# Substitutions in an antibody Fv against a Marinobacter DUF6527 family protein

Target, a DUF6527 family protein from Marinobacter sp.: MSWLKRLFIWFRDLNQRKNSNRPATRNCKIEEPPVVYSCIAVVTTPPKGNQLDRQTVYCVVNRQRMKWSMMSCPCGCGDSITLSLQAIHKPHWSLSQTESLRPTLYPSVWRDVGCFSHFWVRDGRVFWCADTGFPPVRSRF

Starting Fv, numbered sequentially along each chain: VH: QVQLVQSGAEVKKPGSSVKVSCKVSGGTFNKYAYNWVRQAPGQGLEWMGRISLTFGSINYAQKFQGRVTITADESTSTAYMELSSLRSEDTAVYYCARSPLLGTLYIWGQGTMVTVSS VL: DIQMTQSPSSLSASVGDRVTITCQASQDVGHQLNWYQHKPGKAPNLLISDADTLKTGVPSRFSGSGSGTHFTFTISSLQPEDIATYYCQHGHQGDAVTFGQGTKLEIK

All structures and binding effects here were predicted by a model, not measured.

## Trial 1

Tried VH p.Arg98Glu with VH p.Leu101Gln; binding dropped, per model. VH Arg98 had formed a salt bridge with target Glu99, whereas the like-charged glutamate found no stable contact. VH Gln101 kept the backbone hydrogen bond to target Gln97 but lost leucine's packing against target Met66, Leu95 and Gln97. Either loss could have been responsible, and the starting Fv remained the template.

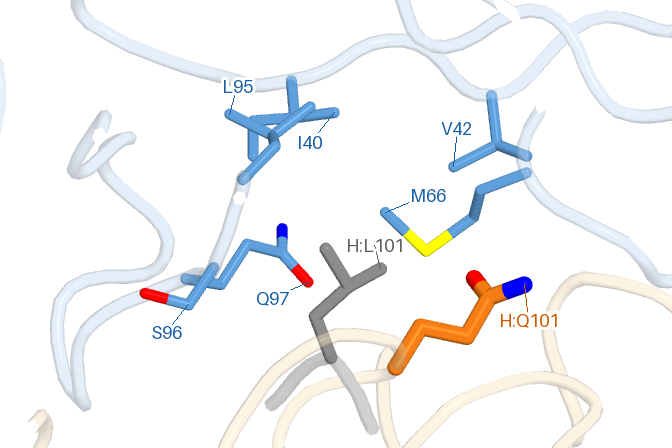
VH p.Leu101Gln near target Met66, Leu95 and Gln97, with the old side chain gray, the new one orange and target residues blue. Here and below, any dashes link polar atoms that lie close in one sampled model; the text follows the consensus of the predictions, so the two can differ.

## Trial 2

For predicted binding, VH p.Phe55Leu with VL p.His31Asn was beneficial. Both smaller side chains kept their partners, VH Leu55 against target Met66 and VL Asn31 against target Tyr106. VH Gly56 gained a backbone hydrogen bond to target Gln64, while VH Thr54 eased away from target Val42. The new bond may have helped, though neither substitution could be credited alone. Both entered the template.

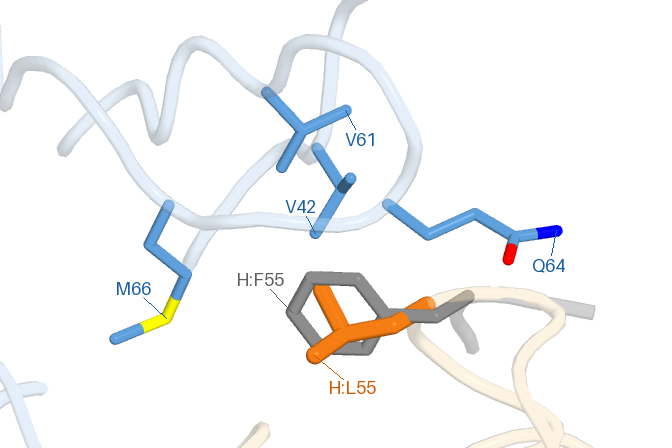
VH p.Phe55Leu with target Val42, Val61, Gln64 and Met66.

## Trial 3

In this binder, VH p.Ser57Leu with VH p.Tyr106Ser did not appreciably alter modelled binding. VH Leu57 still lay against target Gln64. VH Ser106 gave up tyrosine's contact with target Thr98 but hydrogen-bonded to target Glu99. That bond perhaps offset other losses: VH Tyr32 released Glu99, and VH Gly56 lost its bond to Gln64. The template was unchanged.

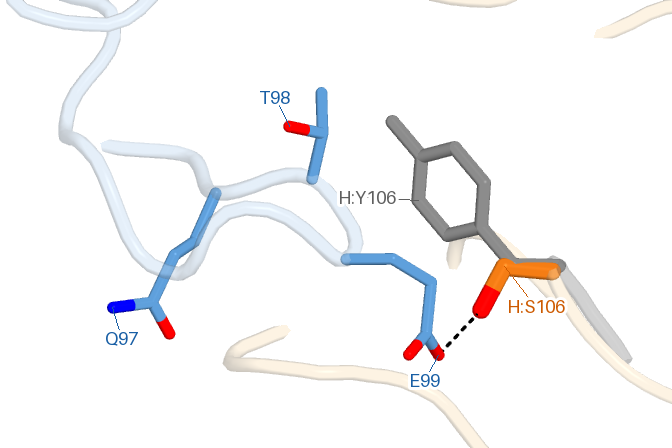
VH p.Tyr106Ser with target Gln97, Thr98 and Glu99.

## Trial 4

Versus the template, the variant with VH p.Thr54Trp and VH p.Pro100Asn was predicted to be a much weaker binder. VH Trp54 reached target Val42, and VH Asn100 traded proline's packing against target Thr98 for a hydrogen bond to its backbone. However, VH Lys31 lost target Leu101 and VH Tyr32 lost target Glu99. Added bulk or the loss of proline's rigidity may have unsettled the loops. Neither substitution was kept.

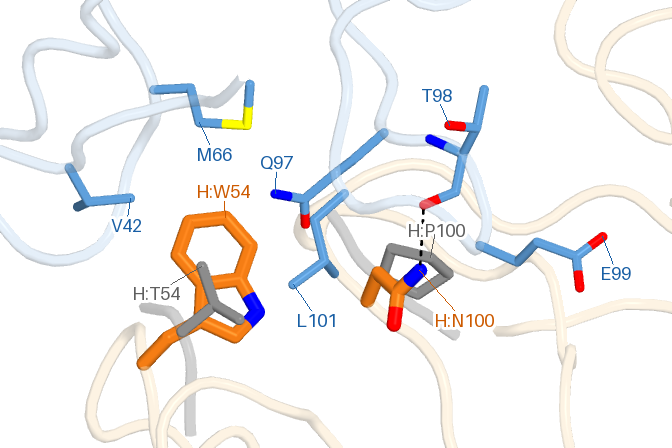
VH p.Pro100Asn and VH p.Thr54Trp with target Val42, Gln97, Thr98 and Glu99.

## Trial 5

What VH p.Tyr32Phe, p.Gly56Gln and p.Ser57Thr did, basically, was leave predicted binding as it was. Lacking a hydroxyl, VH Phe32 lost the hydrogen bond to the target Glu99 backbone, but its ring still met target Glu99 and Leu101. VH Gln56 lost glycine's backbone bond to target Gln64, while VH Thr57 stayed against that residue. Neither bond therefore seemed essential. The template stood.

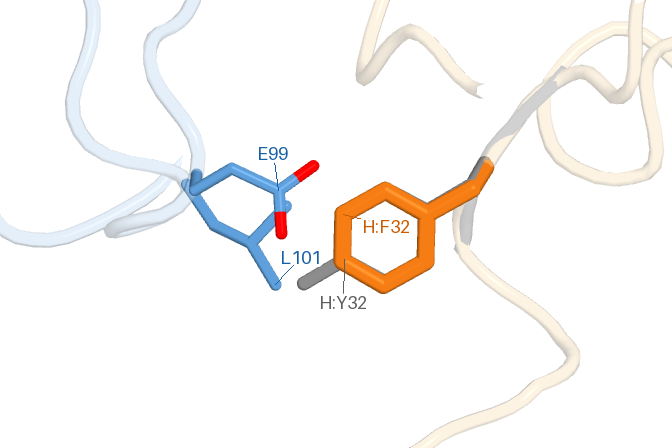
VH p.Tyr32Phe with target Glu99 and Leu101.

## Trial 6

After VL p.Gln32His and VL p.Asp50Val, computed affinity was far lower. VL His32 kept glutamine's contact with target Ser94 and added a hydrogen bond. VL Asp50 had only grazed target Ser96 and Thr104, and valine grazed Ser96 alone. These contacts did not explain the drop, although a hydrophobic side chain might suit those polar neighbors poorly. The pair was discarded.

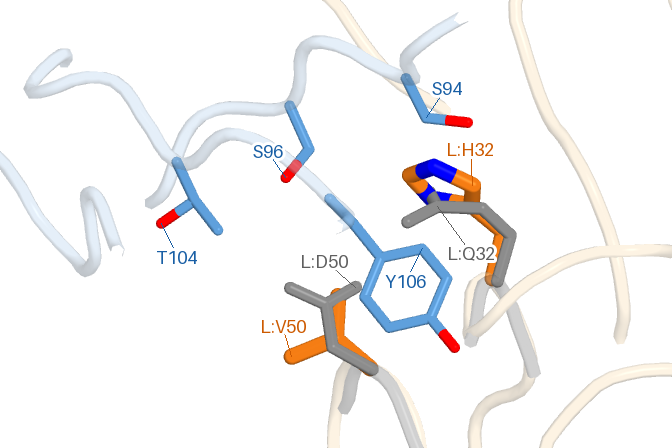
VL p.Gln32His and VL p.Asp50Val with target Ser94, Ser96 and Thr104.

## Trial 7

Tried VH p.Pro100Asn with VH p.Tyr106Ile; binding fell sharply, per model. VH Ile106 retained target Glu99 but lost target Thr98. VH Asn100 again bonded to the Thr98 backbone, and VH Lys31 and Tyr32 lost the same contacts as in trial 4. The repetition pointed to removal of the proline, without isolating it. The template stayed as it was.

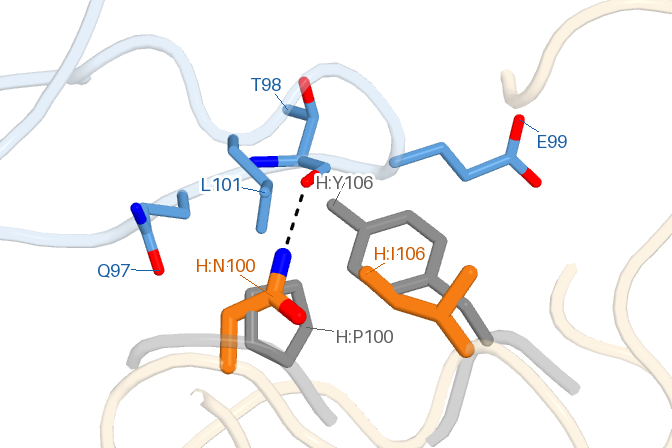
VH p.Pro100Asn and VH p.Tyr106Ile with target Gln97, Thr98, Glu99 and Leu101.

## Trial 8

As far as predicted binding went, combining VH p.Tyr32Ser, p.Gly56Ser and p.Leu101Val was strongly detrimental. VH Ser32 lost tyrosine's hold on target Glu99 and Leu101, while VH Ser56 preserved the backbone bond to target Gln64. The shorter VH Val101 merely brushed target Val42 and Gln97, without leucine's packing or backbone bond. The salt bridge from VH Arg98 also disappeared. Shrinking the side chains at VH 32 and 101 probably left the interface underfilled, and nothing was carried forward.

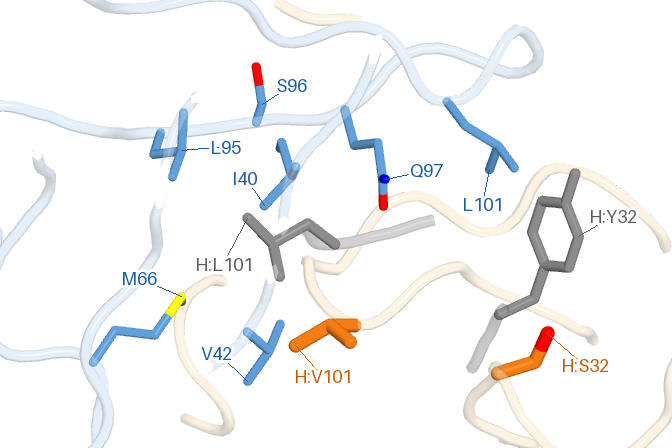
VH p.Leu101Val and VH p.Tyr32Ser with target Val42, Met66, Leu95, Gln97 and Leu101.

## Trial 9

In this binder, VH p.Leu101Thr with VL p.Asn31Phe greatly reduced modelled binding. VH Thr101 kept the backbone bond to target Gln97 but lost the packing there and against target Met66 and Leu95. VL Phe31 retained target Tyr106 and added target Trp120, while the Fv shifted on the target. Threonine was plausibly too short and polar to replace leucine, though the phenylalanine may have contributed. Both were dropped.

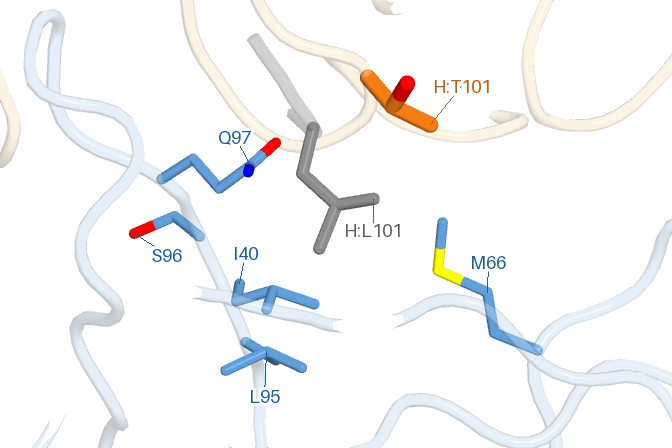
VH p.Leu101Thr with target Met66, Leu95 and Gln97.

## Trial 10

Versus the template, the variant with VH p.Leu101Arg and VH p.Leu102Ile was expected to be the weaker binder. VH Arg101 left leucine's partners for target Val42. VH Leu102 had rested against target Ser96; isoleucine also reached target Ile40, Met66 and Leu95 and took over backbone bonding to target Gln97. The Fv shifted, and VH Gly56 and Ser57 lost target Gln64. The hydrophobic patch apparently favored an aliphatic residue over a charged one. The template was retained.

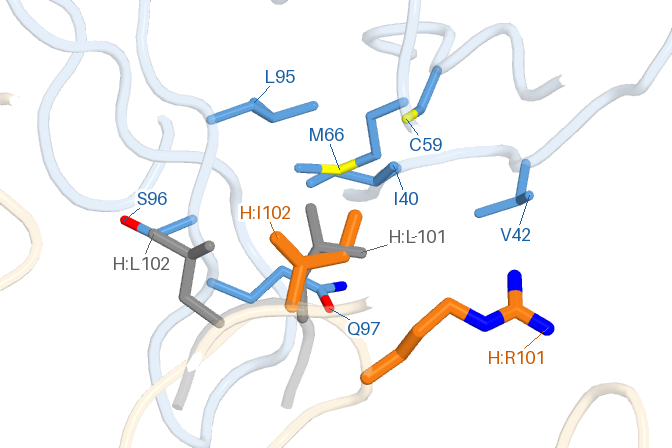
VH p.Leu102Ile and VH p.Leu101Arg with target Ile40, Val42, Met66, Leu95 and Gln97.

## Trial 11

What VH p.Ser57Thr, VL p.Gly30Phe and VL p.Gly94Gln did was boost predicted binding. Where glycine had only skimmed target Tyr106, VL Phe30 nestled against target His92, Trp93, Ser94, Tyr106 and Pro107. VL Gln94 replaced a backbone bond to target Arg65 with packing against target Arg65 and Met66, and its amide hydrogen-bonded to the backbone of target Gln64 and Met66. VH Thr57 kept serine's contact with Gln64.

VL Gln32 and Gln93 lost their packing against target Ser94 and Met66, respectively. Since VH p.Ser57Thr had appeared in the neutral trial 5, the gain probably came from one or both former glycine positions. All three substitutions entered the template.

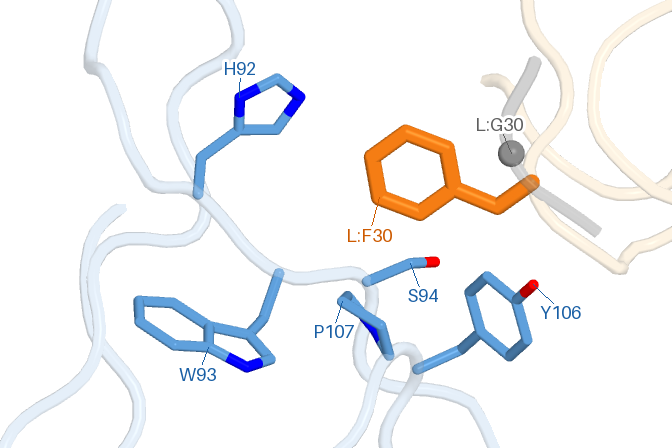
VL p.Gly30Phe with target His92, Trp93, Ser94, Tyr106 and Pro107.

## Trial 12

After VH p.Thr54Val, VL p.Val29Ile and VL p.Gln32His, computed affinity was lower. VH 54 remained marginal to target Val42, and VL 29 had no stable target contact before or after. VL His32 turned a glancing contact with target Ser94 into packing and a hydrogen bond. Losses elsewhere may have outweighed this: VH Leu55 left target Val42, VL Phe30 left target Pro107, and VL Gln94 lost its bond to target Gln64. The set was not kept.

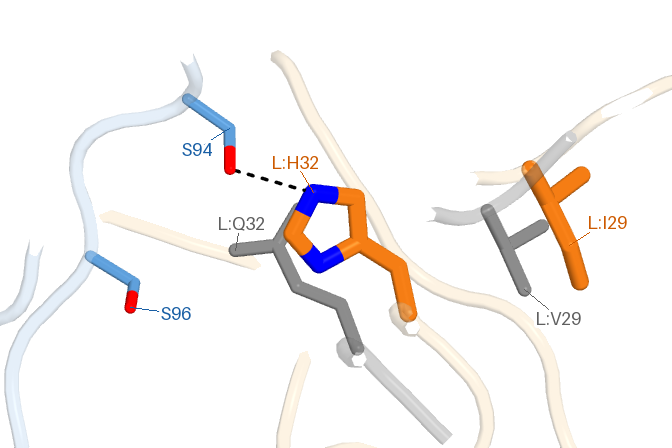
VL p.Gln32His and VL p.Val29Ile with target Ser94 and Ser96.

## Trial 13

Tried VH p.Thr54Val with VH p.Ser99Ala; binding held about steady, per model. VH Val54, like the similarly shaped threonine, hardly reached target Val42, and neither residue at VH 99 made lasting target contact. The result fitted peripheral roles for both positions, and the template stood.

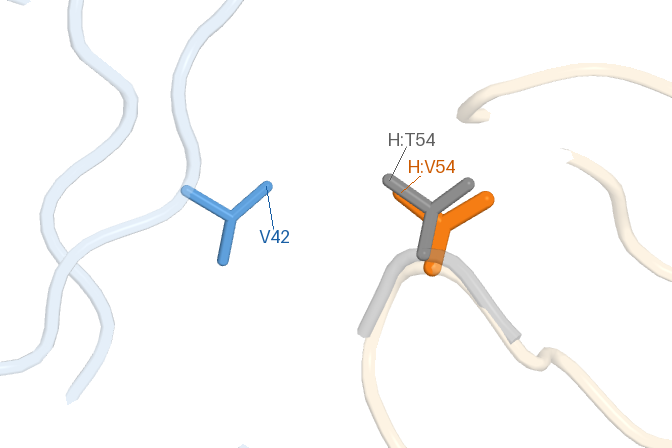
VH p.Thr54Val with target Val42.

## Trial 14

For predicted binding, combining VH p.Thr54Val, VL p.Gln32His and VL p.Gln93Asn was roughly neutral. VL His32 again bonded to target Ser94 while VL Phe30 lost target Pro107, possibly an even trade. VL 93 lacked a stable contact either way. Comparison with trial 12 suggested that VL p.Val29Ile had hurt there, unless VL p.Gln93Asn compensated here. The template was unchanged.

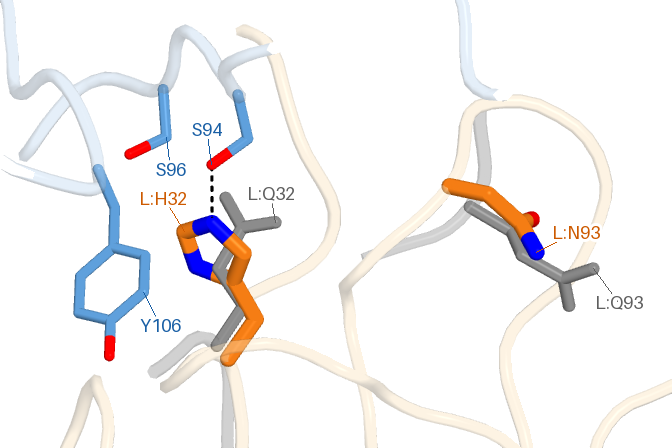
VL p.Gln32His and VL p.Gln93Asn with target Ser94, Ser96 and Tyr106.

## Final design and target preferences

The best design came from trial 11 and was predicted to bind better than the start. It carried VH p.Phe55Leu and p.Ser57Thr, plus VL p.Gly30Phe, p.His31Asn and p.Gly94Gln.

Final Fv: VH: QVQLVQSGAEVKKPGSSVKVSCKVSGGTFNKYAYNWVRQAPGQGLEWMGRISLTLGTINYAQKFQGRVTITADESTSTAYMELSSLRSEDTAVYYCARSPLLGTLYIWGQGTMVTVSS VL: DIQMTQSPSSLSASVGDRVTITCQASQDVFNQLNWYQHKPGKAPNLLISDADTLKTGVPSRFSGSGSGTHFTFTISSLQPEDIATYYCQHGHQQDAVTFGQGTKLEIK

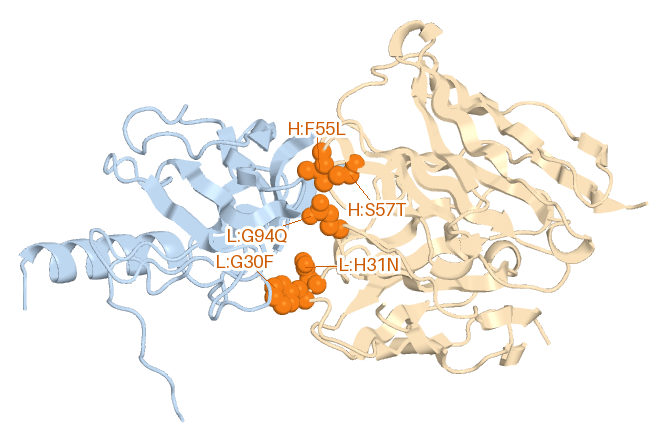
The final complex, with the target pale blue, the binder pale orange and side chains that differ from the start as orange spheres.

The predictions favored a conserved VH core: leucine at 101 against target Met66, Leu95 and Gln97, proline at 100 over target Gln97 and Thr98, and both arginine at 98 and an aromatic ring at 32 beside target Glu99. In VL, they favored an aromatic side chain at 30 against target Trp93 and Tyr106, and an amide at 94 reaching the backbone of target Gln64 and Met66. Leucine sufficed at VH 55 and asparagine at VL 31, while VH 57 tolerated several side chains.

Because substitutions always came in groups, these preferences remained inferences. The predictions disfavored sets that put shorter, polar or charged residues at VH 101, asparagine at VH 100, glutamate at VH 98, serine at VH 32 or valine at VL 50. Overall, they favored adding contacts around the core while leaving its packing intact.